# Redesigning a minibinder against MGME1

The target is human mitochondrial genome maintenance exonuclease 1 (MGME1).

Target sequence: VPQNWFPIFNPERSDKPNASDPSVPLKIPLQRNVIPSVTRVLQQTMTKQQVFLLERWKQRMILELGEDGFKEYTSNVFLQGKRFHEALESILSPQETLKERDENLLKSGYIESVQHILKDVSGVRALESAVQHETLNYIGLLDCVAEYQGKLCVIDWKTSEKPKPFIQSTFDNPLQVVAYMGAMNHDTNYSFQVQCGLIVVAYKDGSPAHPHFMDAELCSQYWTKWLLRLEEYTEKKKNQ

Starting binder sequence: SERIKRLEELAKEILRLVEELRKITDDPYVLYLLDIAELLAEFALDAAKRGDLEEAEELLKWAIEYLEEAVEIVKKLGVSPEIIERLERVLEEAKRTLEELRK

The predicted pose of the binder on its target:
Amino acid sequence: VPQNWFPIFNPERSDKPNASDPSVPLKIPLQRNVIPSVTRVLQQTMTKQQVFLLERWKQRMILELGEDGFKEYTSNVFLQGKRFHEALESILSPQETLKERDENLLKSGYIESVQHILKDVSGVRALESAVQHETLNYIGLLDCVAEYQGKLCVIDWKTSEKPKPFIQSTFDNPLQVVAYMGAMNHDTNYSFQVQCGLIVVAYKDGSPAHPHFMDAELCSQYWTKWLLRLEEYTEKKKNQ
Amino acid sequence: SERIKRLEELAKEILRLVEELRKITDDPYVLYLLDIAELLAEFALDAAKRGDLEEAEELLKWAIEYLEEAVEIVKKLGVSPEIIERLERVLEEAKRTLEELRK
Repeated sequence: VPQNWFPIFNPERSDKPNASDPSVPLKIPLQRNVIPSVTRVLQQTMTKQQVFLLERWKQRMILELGEDGFKEYTSNVFLQGKRFHEALESILSPQETLKERDENLLKSGYIESVQHILKDVSGVRALESAVQHETLNYIGLLDCVAEYQGKLCVIDWKTSEKPKPFIQSTFDNPLQVVAYMGAMNHDTNYSFQVQCGLIVVAYKDGSPAHPHFMDAELCSQYWTKWLLRLEEYTEKKKNQ
Repeated sequence: SERIKRLEELAKEILRLVEELRKITDDPYVLYLLDIAELLAEFALDAAKRGDLEEAEELLKWAIEYLEEAVEIVKKLGVSPEIIERLERVLEEAKRTLEELRK
């Protein structure tokens, strides 16, 4: 049980659609500061076992691809993830003109993979938007807030070239979602709250993406785990 | 013991290099490499303090490998040659120190 408990939901905020909501999704700029991001907290609180599993995977990949091939592979994975998120932001923006800005950005297996999910997404409220939890002192950049099958969700898009090869990466995805959710629900830049989450795992070959829906109760359970990770990070950095 | 102290000093030097590199780039992949190197060096420091010297040495070897890749990428991004040359020298000395300790 974390020593610095804070609620994930804000009872003073509505999660219902509002006719006065802006017609353009929010995009709060991310500002550099000294407080940690969600992803840094999660990466810096990996267990030693998780790090050893990462190293075993790395060595197997180096055996298969060679050292230079592995470096190129991992760099390309990061690039493809970036392009995937840029494409989704473009697709989901209602104000985006059809300037042929990057037709190749929209032509990827990952985009094909999520098409069936996108048909169920509507009411986009935020895209690539910064969140800050001023009380708990962390920041993040959430991917999307929108309705999925009628439920307003923090949606996190993930690329995967291999179906869940490591169990720990699966564990951290829900923590990332609830960390963004908790920050947004108490961030003065937002006038509404979100109680549900959605993790969408897309595949390079275009295979149908896997959605993982998180209702409010599940989000609350993962929120407790996120608070423990944040507490661990804070204690670790005090001793440095 | 003397060996423990040298491993602790090496881990701390690696952490200092991570901080220097973090200040000169915003490249997301480099930052990922630095985060892993930082974690490995912190685990190595803990292992050295417990006297788990083989574990500390292995963790430091991995941390150095991540740092090497980070420096290579930063070099290609066009950072000042003087900064890169200094970073490469410090990293080569760290590698030599680790090799001596593993004997």

All structures and binding effects described here are computed, not measured.

## Trial 1: Asp26Tyr and Phe43Glu

Bottom line on Asp26Tyr with Phe43Glu: far poorer predicted binding. In the starting design, binder loop residue Asp26 forms a salt bridge with target Arg32, and Phe43 on helix 2 rests against target Thr47, Lys48 and Val51. The variant cannot be placed reliably on the target, so its contacts are unknown. Losing an ion pair and replacing an aromatic ring with a charge could both be costly, but their effects are not separated. The starting design remains the parent, the best design so far and the basis of the next trial.

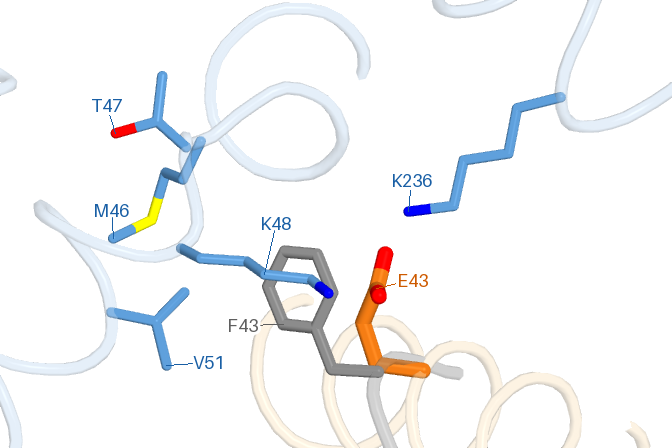
Phe43Glu near target Thr47, Lys48 and Val51, with the old side chain gray, the new one orange and target residues blue. Here and below, any dashes link polar atoms that lie close in one sampled model; the text follows the consensus of the predictions, so the two can differ.

## Trial 2: Asp35Glu and Ile36Met

With Asp35Glu and Ile36Met, both on helix 2, the binder is expected to bind much as before. Glu35 keeps the salt bridge to target Arg40 and the backbone hydrogen bond with target Gln44, while adding hydrogen bonding to Gln44 and packing against target Arg40 and Gln43. Position 36 only grazes the target with either side chain. The added contacts bring no net gain, and neither change is kept.

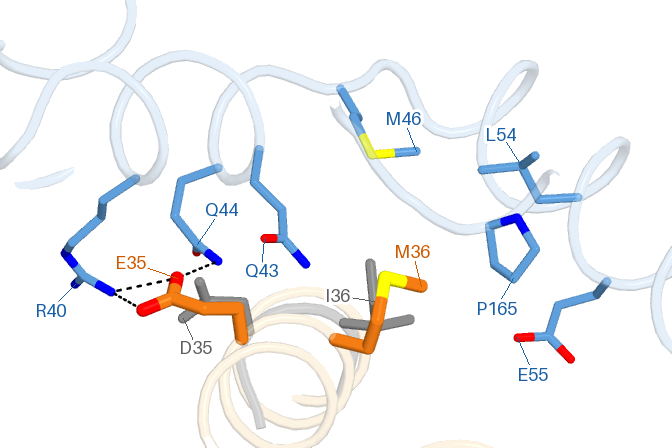
Asp35Glu and Ile36Met near target Arg40, Gln43, Gln44 and Leu54.

## Trial 3: Lys23Glu and Ile36Met

The Lys23Glu, Ile36Met variant looks like a better binder than the parent in the prediction. Position 23 on helix 1 makes no lasting target contact either way. Where Ile36 only brushes target Met46 and Leu54, the longer, more flexible Met36 settles against target Gln43 and Leu54. That fit may help, though the same methionine brings no gain alongside Glu35 in trial 2, so neither change earns sole credit. Both carry forward.

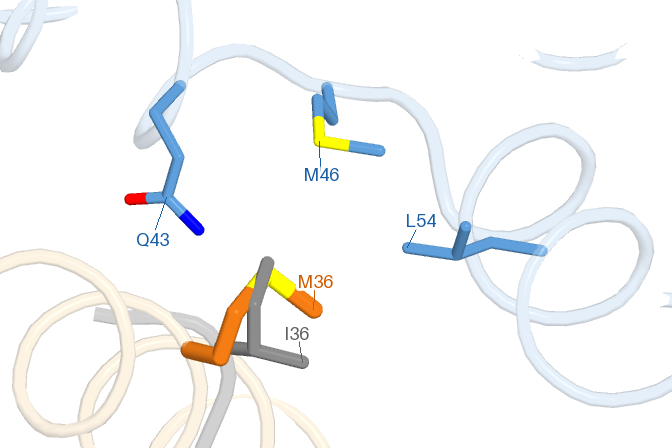
Ile36Met beside target Gln43, Met46 and Leu54.

## Trial 4: Glu23Lys, Glu58Gln, Glu69Trp and Ile73Gln

Predicted binding with Glu23Lys, Glu58Gln, Glu69Trp and Ile73Gln improves. On helix 3, Glu69 touches only target Lys71, whereas Trp69 spreads across target Phe70, Lys71 and Thr74. Binder Tyr29 also gains a hydrogen bond to the backbone of target Lys71. The restored Lys23 just reaches target Arg32, and positions 58 and 73 on helix 3 have no stable partner on the target. Surface buried by the broad indole ring is the likeliest explanation, although that change is not tested alone. All four enter the parent.

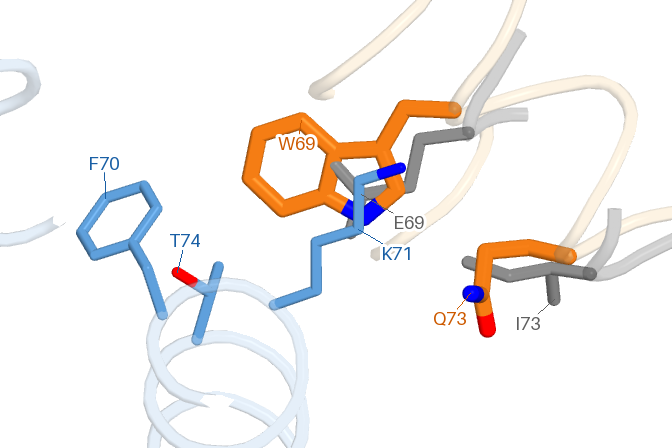
Glu69Trp and Ile73Gln, with target Phe70, Lys71 and Thr74.

## Trial 5: Tyr66Phe and Gln73Glu

Owing to Tyr66Phe and Gln73Glu, the modelled complex weakens slightly. Tyr66 on helix 3 hydrogen-bonds to target Glu55 and lies against both that residue and target Lys58. Phenylalanine lacks the hydroxyl, loses the bond and hardly touches either residue. Binder position 73 stays out of contact, so the missing hydroxyl is the more plausible cause. The parent is unchanged.

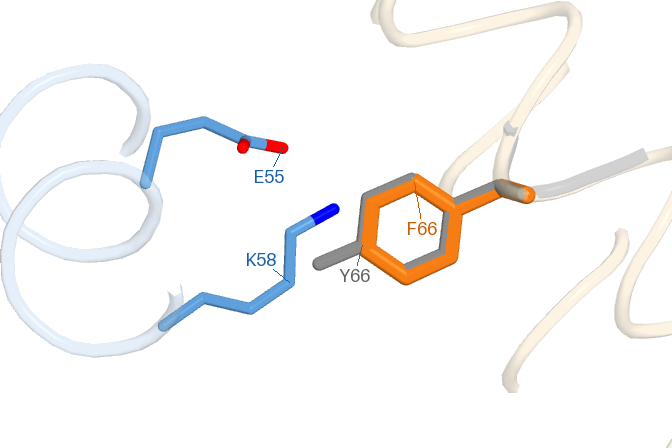
Tyr66Phe beside target Glu55 and Lys58.

## Trial 6: Asp35Ser and Met36Arg

Bottom line on Asp35Ser with Met36Arg: predicted binding is essentially unaffected. Ser35 gives up the salt bridge to target Arg40 but hydrogen-bonds to target Gln43. Arg36 leaves target Gln43, stays against target Leu54 and pairs with target Glu55. Binder Glu19 now forms a salt bridge with target Arg40, so the new polar contacts may offset the lost ones. Neither change is kept.

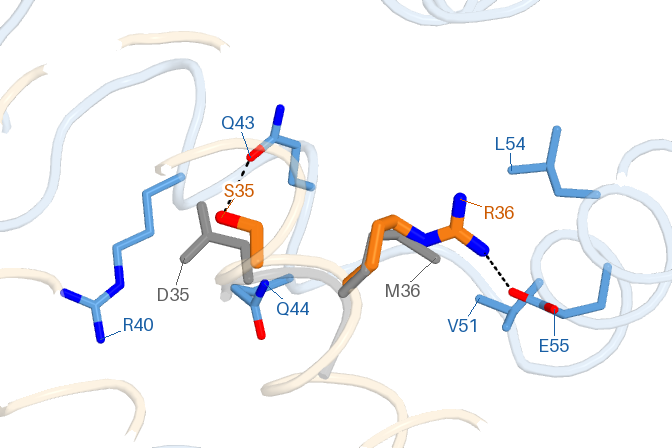
Asp35Ser and Met36Arg among target Arg40, Gln43, Leu54 and Glu55.

## Trial 7: Tyr32Gln, Asp35Glu and Gln73Glu

With Tyr32Gln, Asp35Glu and Gln73Glu, the binder is predicted to hold the target about as well as before. Tyr32 on helix 2 contacts target Phe78 and Phe166. The smaller Gln32 keeps only Phe166, which binder Tyr29 and Leu33 now also reach. Glu35 adds much the same contacts as in trial 2, Glu73 makes none, and binder Met36 leaves target Leu54. Gains and losses appear to balance, and the parent stands.

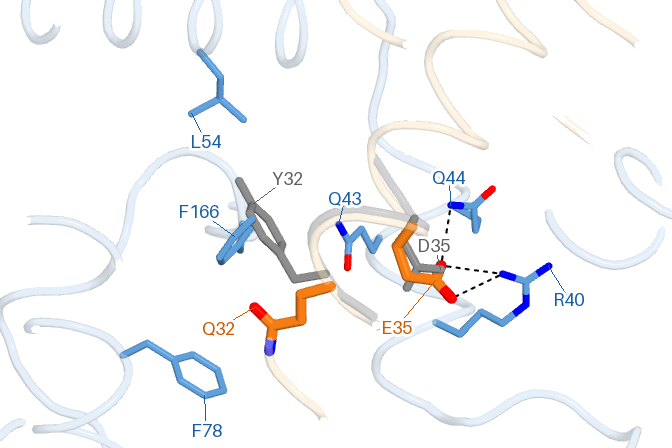
Asp35Glu and Tyr32Gln, with target Arg40, Gln44, Phe78 and Phe166.

## Trial 8: Phe43Trp and Gln73Glu

As modelled, the Phe43Trp, Gln73Glu variant looks like neither a better nor a worse binder than the parent. Trp43 covers target Thr47, Lys48 and Val51 just as phenylalanine does, and Glu73 merely skims target Ser75. The patch around binder position 43 seems to accept a larger aromatic ring without rewarding it. Both changes are dropped.

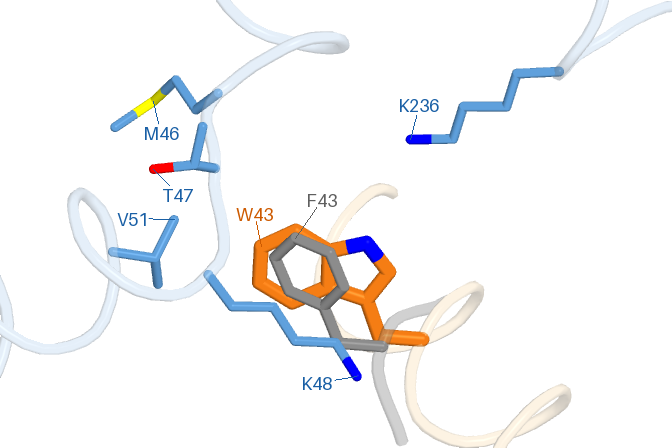
Phe43Trp beside target Thr47, Lys48 and Val51.

## Trial 9: Tyr32Gln and Val90Glu

Computed binding with Tyr32Gln and Val90Glu improves slightly. As in trial 7, position 32 loses target Phe78, while binder Tyr29 and Leu33 join it on target Phe166. Binder Trp69 also reaches target Pro165. Position 90 on helix 4 has no regular contact before or after. Repacking around this nonpolar part of the target may help, but Gln32 brings no gain in trial 7, so the contacts do not settle the cause. Both changes carry forward.

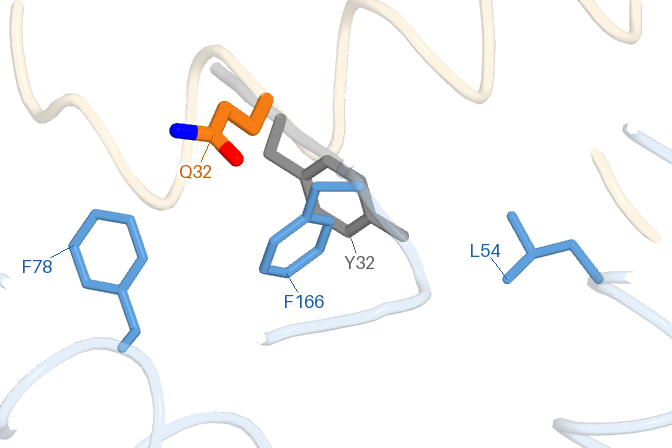
Tyr32Gln near target Leu54, Phe78 and Phe166.

## Trial 10: Gln73Leu, Ile83Glu and Thr97Lys

After Gln73Leu, Ile83Glu and Thr97Lys, the predicted complex stays about as strong as before. Neither position 73 nor positions 83 and 97 on helix 4 engage the target, with old or new side chains. Elsewhere, binder Tyr29 gains hydrogen bonds to target Ser75 and binder Trp69 loses target Pro165, among other shifts with no evident net effect. The parent is retained.

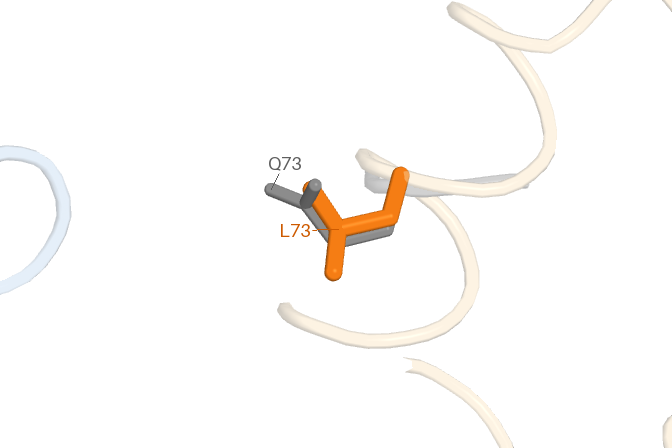
Gln73Leu, with no target residue close enough to be drawn.

## Trial 11: Asp35Tyr, Leu39Glu and Leu59Met

Bottom line on Asp35Tyr, Leu39Glu and Leu59Met: far poorer predicted binding. Tyr35 lies against target Arg40, Gln43 and Gln44 but cannot replace aspartate's salt bridge. On helix 2, Leu39 sits against target Gln44 and Met46; Glu39 loses Met46 and pairs with target Lys236. On helix 3, Met59 keeps leucine's contact with target Phe52 and adds target Lys48. The salt bridge between binder Asp26 and target Arg32 also disappears.

Since trial 6 tolerates losing the charge at position 35, a leading suspect is the carboxylate placed in leucine's nonpolar site, though the bulk of Tyr35 or the change at 59 may contribute. None of these changes is kept.

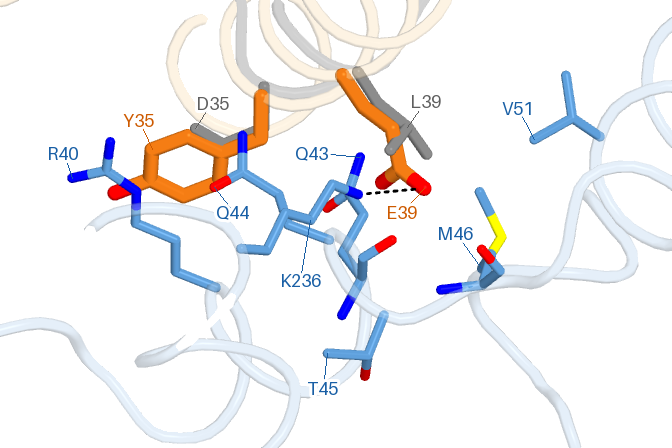
Leu39Glu and Asp35Tyr among target Arg40, Gln44, Met46 and Lys236.

## Trial 12: Ile83Glu and Thr97Lys

With Ile83Glu and Thr97Lys, the binder is expected to bind much as the parent does. Both helix 4 positions remain off the interface, and no contacts shift elsewhere. As in trial 10, charges here seem tolerated but offer no advantage, and they are not carried forward.

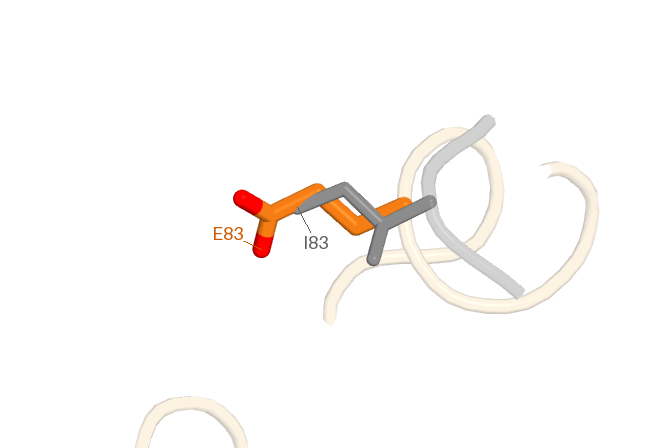
Ile83Glu, with no target residue near enough to show.

## Trial 13: Met36Ser

The Met36Ser variant looks level with the parent in predicted binding. In this parent, Met36 leans on target Phe166. Serine instead hydrogen-bonds to the backbone of target Pro165, and binder Leu39 picks up target Val51. A large nonpolar side chain thus appears dispensable at position 36 in this setting. The parent keeps methionine.

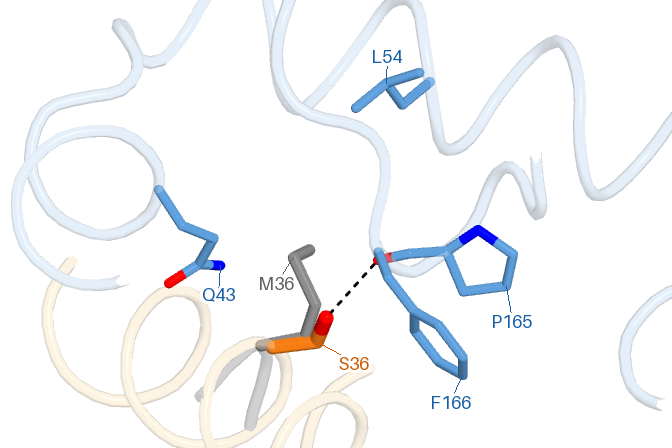
Met36Ser near target Gln43, Leu54, Pro165 and Phe166.

## Trial 14: Gln32Trp, Gln73Glu and Glu90Val

Predicted binding with Gln32Trp, Gln73Glu and Glu90Val holds. Trp32 trades target Phe166 for target Thr74 and Phe78, while binder positions 73 and 90 remain out of contact. Binder Tyr29 and Leu33 also leave target Phe166, but Tyr29 regains its bond to the backbone of target Lys71, and binder Met36 returns to target Leu54. The two packing arrangements seem comparable, and the parent stays.

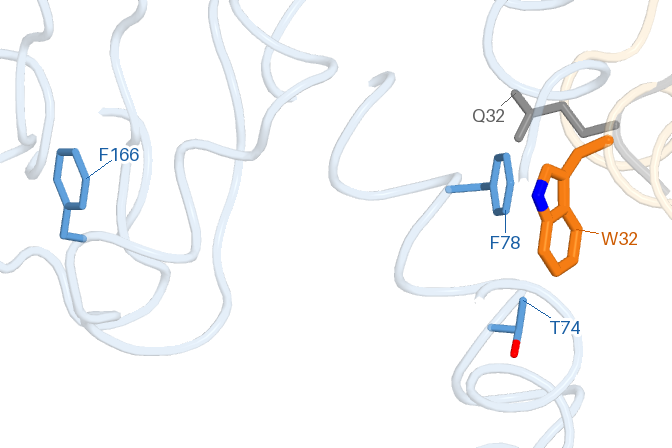
Gln32Trp beside target Thr74, Phe78 and Phe166.

## The final design and what the target wants

The best design overall comes from trial 9. It differs from the start by Tyr32Gln, Ile36Met, Glu58Gln, Glu69Trp, Ile73Gln and Val90Glu, and is predicted to bind far better, with a confidently modelled interface.

Final binder sequence: SERIKRLEELAKEILRLVEELRKITDDPYVLQLLDMAELLAEFALDAAKRGDLEEAEQLLKWAIEYLEWAVEQVKKLGVSPEIIERLERELEEAKRTLEELRK

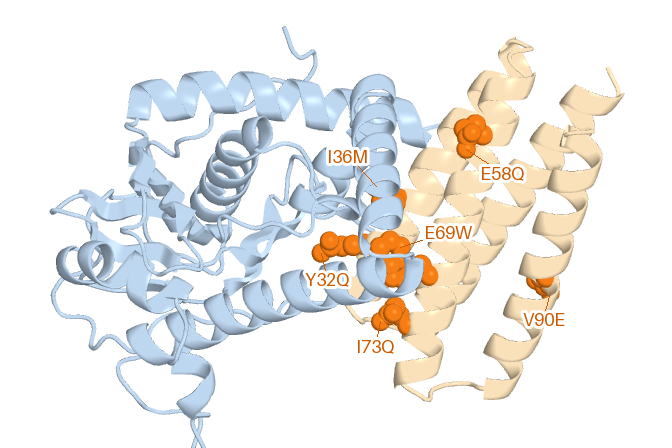
The whole final complex, with the target pale blue, the binder pale orange and side chains that differ from the start as orange spheres.

The predictions favor aromatic and aliphatic side chains along binder helices 2 and 3. On helix 2, Tyr29 meets target Phe78 and Phe166, Leu39 meets target Met46, and either phenylalanine or tryptophan at 43 covers target Thr47, Lys48 and Val51. On helix 3, Leu59 and Trp62 contact target Phe52, Tyr66 offers its hydroxyl to target Glu55, and Trp69 spans target Phe70, Lys71, Thr74 and Pro165.

Around these, acidic binder residues match basic target residues: Asp26 with Arg32, Asp35 and Glu38 with Arg40, Glu42 with Lys236 and Lys237, Glu55 with Lys48, and Glu72 with Lys71. Most of these pairs are not probed by a change. Binder positions 32 and 36 accept varied side chains, 35 tolerates glutamate or serine in the combinations tried, and 73, 83 and 97 matter little.

The predictions disfavor glutamate at the nonpolar binder positions 39 and 43, tyrosine in place of Asp26 or Asp35 and, more mildly, loss of the Tyr66 hydroxyl, although each warning comes from a trial with more than one change.